Our target is a bacterial YCII-related domain-containing protein, or possibly one domain of it, with this sequence: MQFLVIAKDGTDAEAPARRQAVREQHLVGARRMAEEAVIIAGGAILDDEGRMVGSTVIYEVPDRATLDAVIAADPYVTGEVWKDIEIRPFRVAVRSKT

And here is the nanobody we start from: QVQLQESGGGLVQAGGSLRLSCAASGSTFSRNTMGWYRQAPGKQRELLASILSDGIALYADSVKDRFTISRDNAKNTVYLQINSLKPEDTAVYYCNSFDRRSSTSTRIYWGQGTQVTVSS

A model of the two together, with the target as the first chain:
């Protein structure tokens, strides 16, 4: 099953520093999940000044419970980066070649 | 606004046990996924166990034989029984709540943490 996840960072002044503190660890896990086809695509949501303020990730997992476990362990959860999470059933229709 | 308060930490000798509690207020507790995490000095916070609203428990491989998560919805409380403690289990233990706001929206709340110290 595919899920679209839209996560928002905290809006306090310390939020960018919390993201920076765990970003490398987040990317290690995210790259592994992409290699295993658990993540189809993911990236940072930017504000108008190009600062990272959230994340969007498309997951492919067996069910919602598996997704919830993956999210709960993410460094952006454990590092208190993500404060709000929207999850929607999804279907990838097209993707670029590269 | 959800508030979470951990308790039950302390100093314990290796091989001992503790039961941690996390009391929740200001939420619809029975609909939330609750989690227990720990953070040792200089390390990243790690997930230990989650318990879903229906009572299904998920565990990190490192602790699944020693730790048990449970919930009491009447008391708005989640528990972590931690057995056969080792010095490497020394950490601040945190609970969190994935508070369901709607069918698609969740807000994450954290407790303040409780210290567990395991002496050899």
């Amino acid at each position: 099953m595919q899920f679209l996840v839209i996560a928002k960072d905290g809006t306090d002044a310390e939020a960018p520093a919390r993201r920076q503190a765990v970003r490398e660890q987040h990317l290690v896990g995210a790259r592994r999940m992409a290699e295993e086809a658990v993540i189809i695509a993911g990236g940072a949501i930017l504000d108008d000044e190009g600062r990272m303020v959230g994340s969007t990730v498309i997951y492919e997992v067996p069910d919602r419970a598996t997704l919830d476990a993956v999210i709960a362990a993410d460094p952006y959860v454990t590092g208190e980066v993500w404060k709000d999470i929207e999850i929607r059933p999804f279907r990838v229709a097209v993707r670029s070649k590269t | 606004q959800v508030q979470l308060q951990e308790s039950g930490g302390g100093l314990v000798q290796a091989g001992g046990s503790l039961r941690l509690s996390c009391a929740a207020s200001g939420s619809t507790f029975s609909r939330n996924t609750m989690g227990w995490y720990r953070q040792a000095p200089g390390k990243q916070r790690e997930l230990l166990a989650s318990i879903l609203s229906d009572g299904i428990a998920l565990y990190a491989d490192s602790v699944k034989d020693r730790f048990t998560i449970s919930r009491d919805n009447a008391k708005n409380t989640v528990y972590l029984q931690i057995n056969s403690l080792k010095p490497e289990d020394t950490a601040v233990y945190y609970c969190n709540s994935f508070d369901r706001r709607s069918s698609t929206s969740t807000r994450i709340y954290w407790g303040q943490g409780t210290q567990v110290t395991v002496s050899s």

We number each chain sequentially, without an antibody numbering scheme. The site has two parts. The target's helices present Ala72, Ala73, Val77 and Thr78 to the nanobody's framework residues Tyr37, Arg45, Leu47 and Trp110, and to Phe98 in CDR3. Nearby, a target strand running from Lys83 to Arg88 pairs with the backbone of CDR3 at Thr104, Thr106 and Ile108.

All the structures and outcomes here are computed, and none has been checked by experiment. Each step makes one replacement in the nanobody and is compared with the best design so far.

## Step 1: position 98

We begin with Phe98 to Leu, and predicted affinity falls. The phenyl ring rests against the target's Ala72 and Val77, whereas leucine only grazes Asp68 and Ala72. The smaller side chain probably covers this nonpolar patch less well. We keep Phe98.

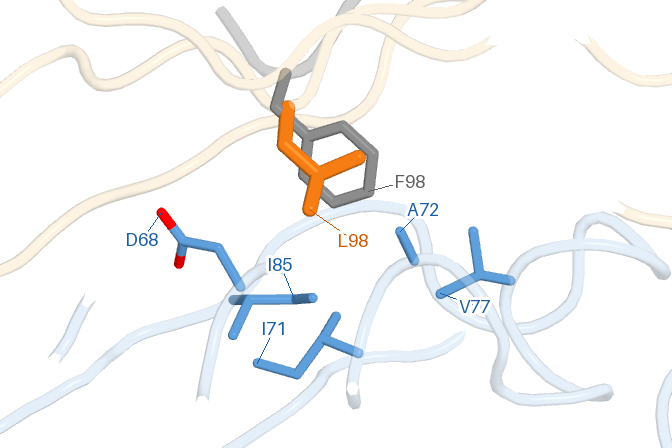
Phe98 to Leu near Asp68, Ala72 and Val77, with the old side chain gray, the new one orange and target residues blue. Here and below, any dashes link polar atoms that lie close in one sampled model; the text counts only contacts that most of the models share.

## Step 2: position 108

Ile108 to Trp is expected to hurt badly. Isoleucine sits against the target's Val77 and Ile85 while its backbone hydrogen-bonds to Lys83. With tryptophan, no reliable binding pose emerges, perhaps because the indole cannot fit between helix and strand. Isoleucine stays.

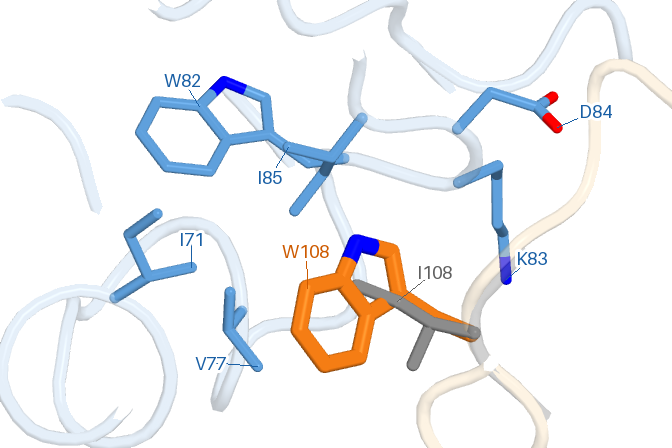
Ile108 to Trp, overlaid on the earlier pose, near the target's Val77, Lys83 and Ile85.

## Step 3: position 96

Asn96 to Lys scores far below the best design so far. Asparagine merely brushes the target's Val77, yet with lysine the complex cannot be placed with confidence. A long, charged side chain may be hard to accommodate here, and we discard it.

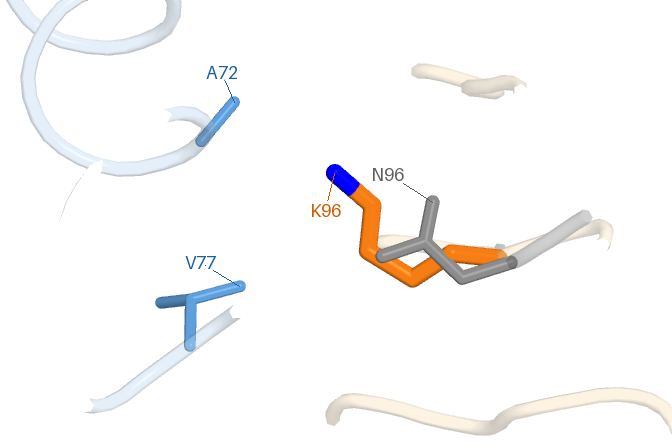
Asn96 to Lys beside the target's Ala72 and Val77.

## Step 4: position 98

Phe98 to Gln is inferior by the score. Glutamine hydrogen-bonds to the backbone of the target's Asp68, and the nanobody's Thr33 also bonds to that aspartate. But the ring's packing disappears, along with Arg45's backbone bond to target Thr78 and Ile108's contact with target Val77. The polar gains apparently cannot repay those losses, so Phe98 remains.

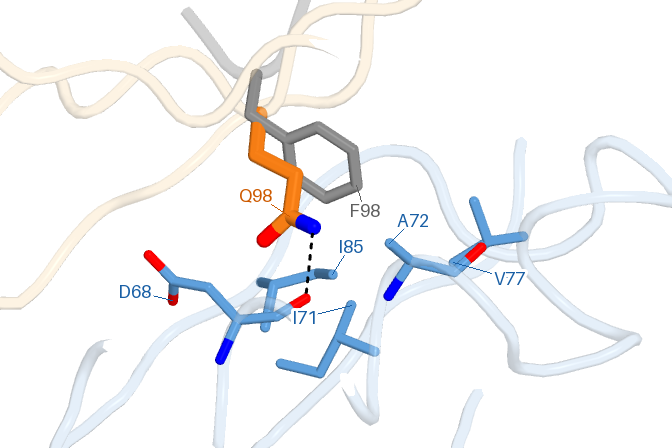
Phe98 to Gln among the target's Asp68, Ala72 and Val77.

## Step 5: position 107

With Arg107 to Lys, predicted affinity falls sharply. Arginine lies against the target's Asp84 and forms a salt bridge with it. Lysine preserves the charge but yields no dependable pose, which suggests that arginine's reach or its flat guanidinium group matters. We retain arginine.

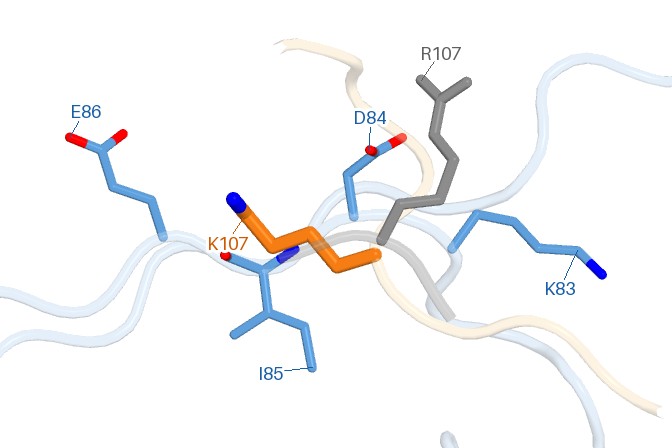
Arg107 to Lys, overlaid on the earlier pose, by the target's Asp84.

## Step 6: position 108

Ile108 to Tyr is predicted to destabilize the complex severely. Where isoleucine nestles against the target's Val77 and Ile85, this second aromatic side chain again leaves the pose uncertain. Poor fit is a plausible cause, and we set it aside.

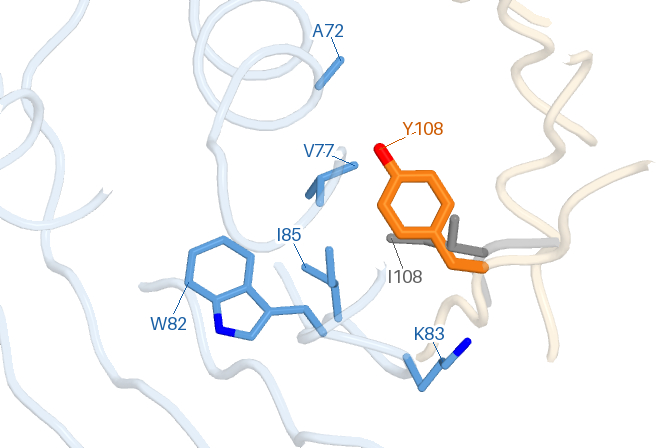
Ile108 to Tyr near the target's Val77, Trp82 and Ile85.

## Step 7: position 108

Ile108 to Leu is far inferior by the score. Leucine is the same size as isoleucine, yet it too gives no trustworthy pose, so bulk cannot be the whole story. Isoleucine branches at the beta carbon, which may suit both strand pairing and the space by the target's Val77 and Ile85. It stays.

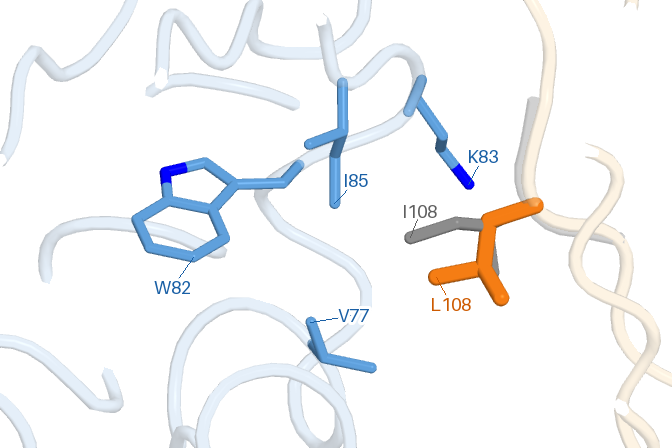
Leu in place of Ile108, overlaid on the earlier pose, near the target's Val77 and Ile85.

## Step 8: position 98

For Phe98 to Tyr, we get a large fall in predicted affinity. One added hydroxyl takes us from a ring seated on the target's Ala72 and Val77 to no convincing pose. There may be neither room nor a partner for that polar group. We hold on to phenylalanine.

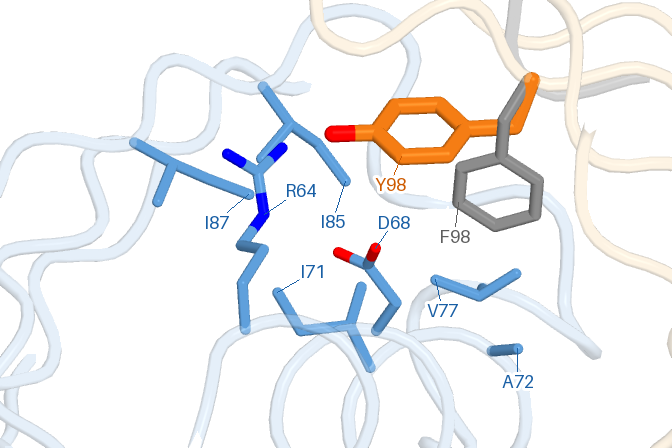
Phe98 to Tyr, overlaid on the earlier pose, near the target's Ile71, Ala72 and Val77.

## Step 9: position 104

Thr104 to Ile scores level with the best design so far. Both residues touch the target's Arg88 and make a backbone hydrogen bond with Ile87, and isoleucine also reaches Glu86. The shared backbone bond may be what counts. Without a gain, threonine stays.

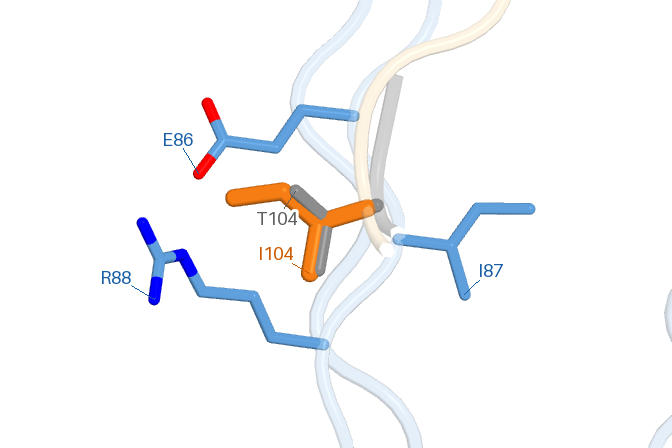
Thr104 to Ile along the target's Glu86, Ile87 and Arg88.

## Step 10: position 52

Leu52 to Ile, in CDR2, is expected to help. Leucine just skims the target's Ala65, and isoleucine makes no consistent contact at all, so the contacts don't explain the gain. We carry Ile52 forward in the best design so far.

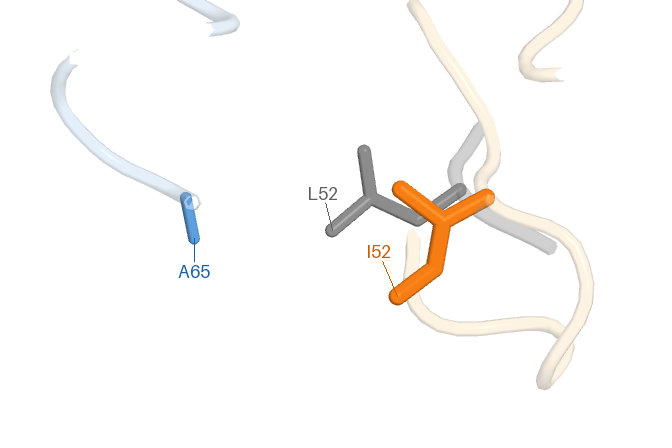
Leu52 to Ile, shown with the target's Ala65.

## Step 11: position 105

Ser105 to Arg leaves predicted affinity about unchanged. Serine hardly meets the target's Ile85. Arginine lies against Glu86 and forms a salt bridge with it, but also approaches the target's positive Lys8. Attraction and repulsion may cancel, and we stay with serine.

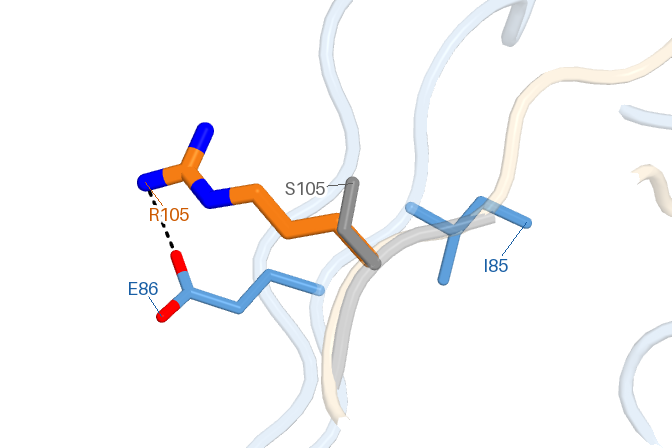
Ser105 to Arg beside the target's Ile85 and Glu86.

## Step 12: position 98

Phe98 to Tyr, now alongside Ile52, is expected to hurt greatly. Phenylalanine contacts the target's Ala72, but tyrosine finds no lasting partner. The pose shifts, and the nanobody's Arg45 loses its backbone bond to target Thr78. Again the hydroxyl seems unwelcome, and Phe98 remains.

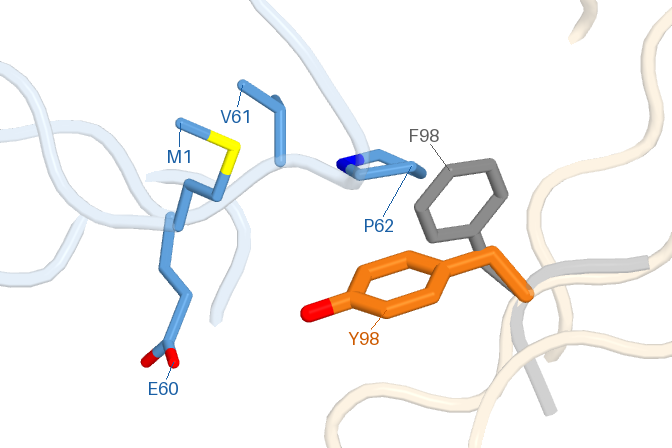
Phe98 to Tyr, with the old binder overlaid on the new pose, near the target's Met1, Glu60, Val61 and Pro62.

## Step 13: position 106

Thr106 to Trp is predicted to stabilize the complex. Threonine offers only a backbone hydrogen bond to the target's Ile85. Tryptophan keeps that bond and adds packing against Arg64 and Ile87, while the nanobody's Phe98 trades target Ala72 for Ile71. A broad indole suits both an isoleucine and the long side chain of an arginine, and this extra coverage probably explains the gain. Trp106 joins Ile52 in the best design so far.

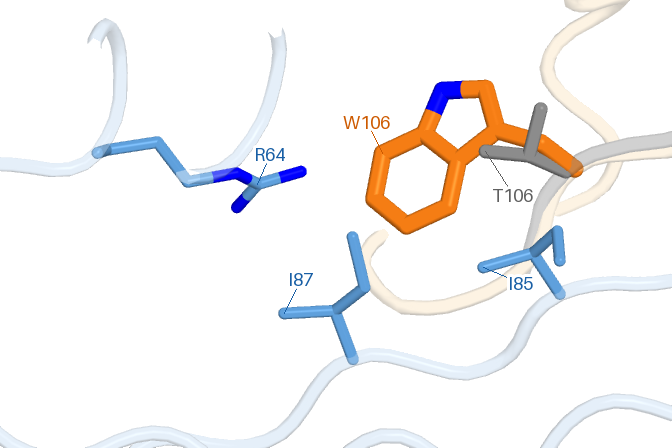
Thr106 to Trp against the target's Arg64, Ile85 and Ile87.

## Step 14: position 108

Ile108 to Phe scores well below the best design so far, a large loss. The ring keeps the backbone bond to the target's Lys83 and the contacts with Val77 and Ile85, and swaps packing on Lys83 for Ile71. Meanwhile the nanobody's Phe98 gives up target Ile71 and Val77 for Ile85. The two rings may compete for one patch, another sign that isoleucine's shape matters. We keep it.

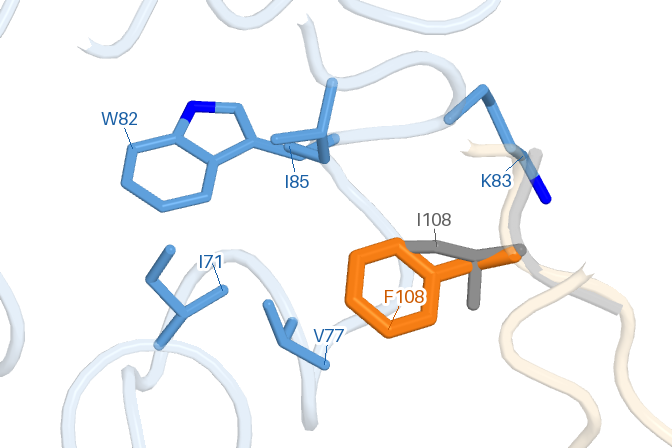
Ile108 to Phe among the target's Ile71, Val77 and Ile85.

## Step 15: position 96

After Asn96 to Val, predicted affinity falls steeply. The faint contact with the target's Val77 vanishes. The nanobody's Tyr37 and Phe98 gain packing on target Ala72, and Phe98 leaves Ile71. These small shifts hardly explain such a loss. Since lysine also fared badly, asparagine may support the local structure, and it stays.

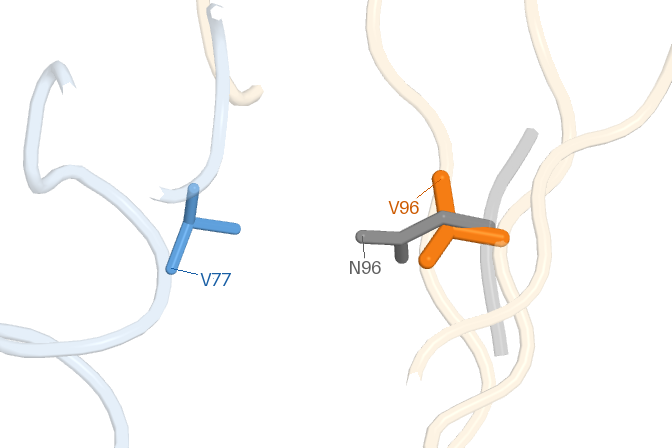
Asn96 to Val near the target's Val77.

## Step 16: position 58

Leu58 to Phe, in CDR2, is neither superior nor inferior by the score. Either side chain rests on the target's Ala69, and the nanobody's Phe98 regains contact with target Ala72. A small alanine may offer a ring little extra surface. Leucine remains.

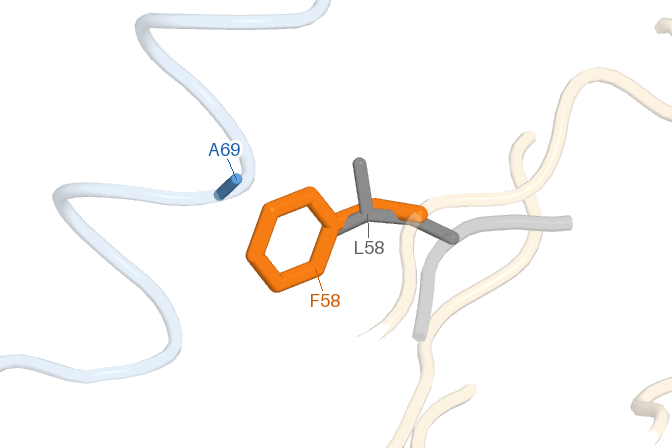
Leu58 to Phe by the target's Ala69.

## Step 17: position 105

Ser105 to Thr is expected to make little difference. Serine grazes the target's Ile85 and Glu86, and threonine settles against Glu86. As with arginine, closer contact brings no clear benefit, so serine stays.

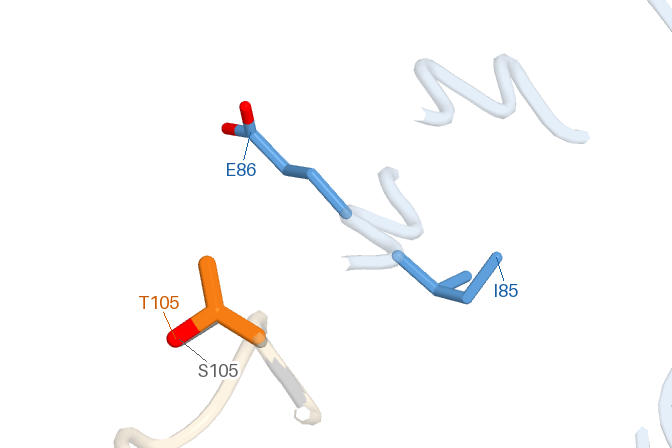
Ser105 to Thr beside the target's Ile85 and Glu86.

## Step 18: position 58

With Leu58 to Ile, predicted affinity holds steady. Isoleucine meets the target's Ala69 just as leucine does, suggesting that this contact tolerates several nonpolar shapes. We keep leucine.

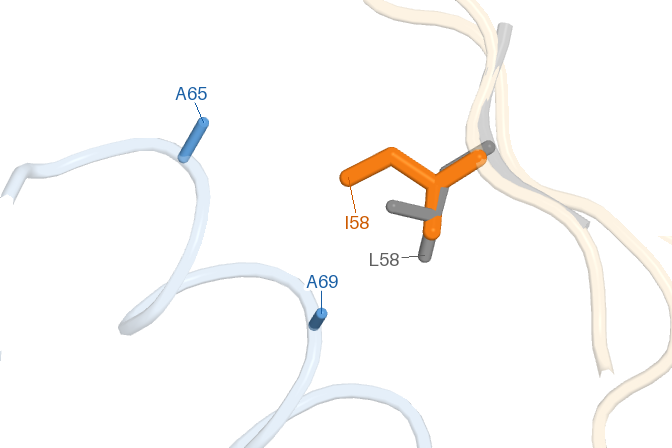
Leu58 to Ile near the target's Ala65 and Ala69.

## What this target wants

The best design overall carries Leu52 to Ile and Thr106 to Trp: QVQLQESGGGLVQAGGSLRLSCAASGSTFSRNTMGWYRQAPGKQRELLASIISDGIALYADSVKDRFTISRDNAKNTVYLQINSLKPEDTAVYYCNSFDRRSSTSWRIYWGQGTQVTVSS

It scores far above the starting nanobody, and its interface is predicted with confidence.

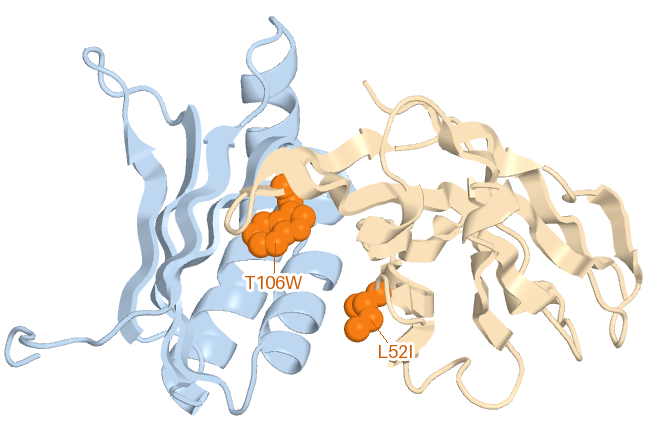
The whole final complex, with the target pale blue, the nanobody pale orange and the changed side chains as orange spheres.

The predictions favor a CDR3 that pairs its backbone with the target's strand at Lys83, Ile85 and Ile87, and carries closely fitted side chains. That means phenylalanine at 98 for the target's Ile71 and Val77, isoleucine at 108 for Val77 and Ile85, tryptophan at 106 for Arg64 and Ile87, and arginine at 107 for Asp84. They also favor Asn96 and Ile52 in the nanobody, for reasons the contacts leave open.

The framework supplies much of the remaining interface, although no step varies it. Its Tyr37, Leu47 and Trp110 cover the target's Ala72, Ala73, Val77 and Thr78, and its Arg45 forms a salt bridge with target Glu80. Nanobody positions 58, 104 and 105 accept the alternatives tried, with no clear gain.

The predictions argue against smaller or more polar residues at 98, aromatics or leucine at 108, lysine at 107, and lysine or valine at 96. At the heart of this interface, even a close chemical relative is expected to be a poor substitute.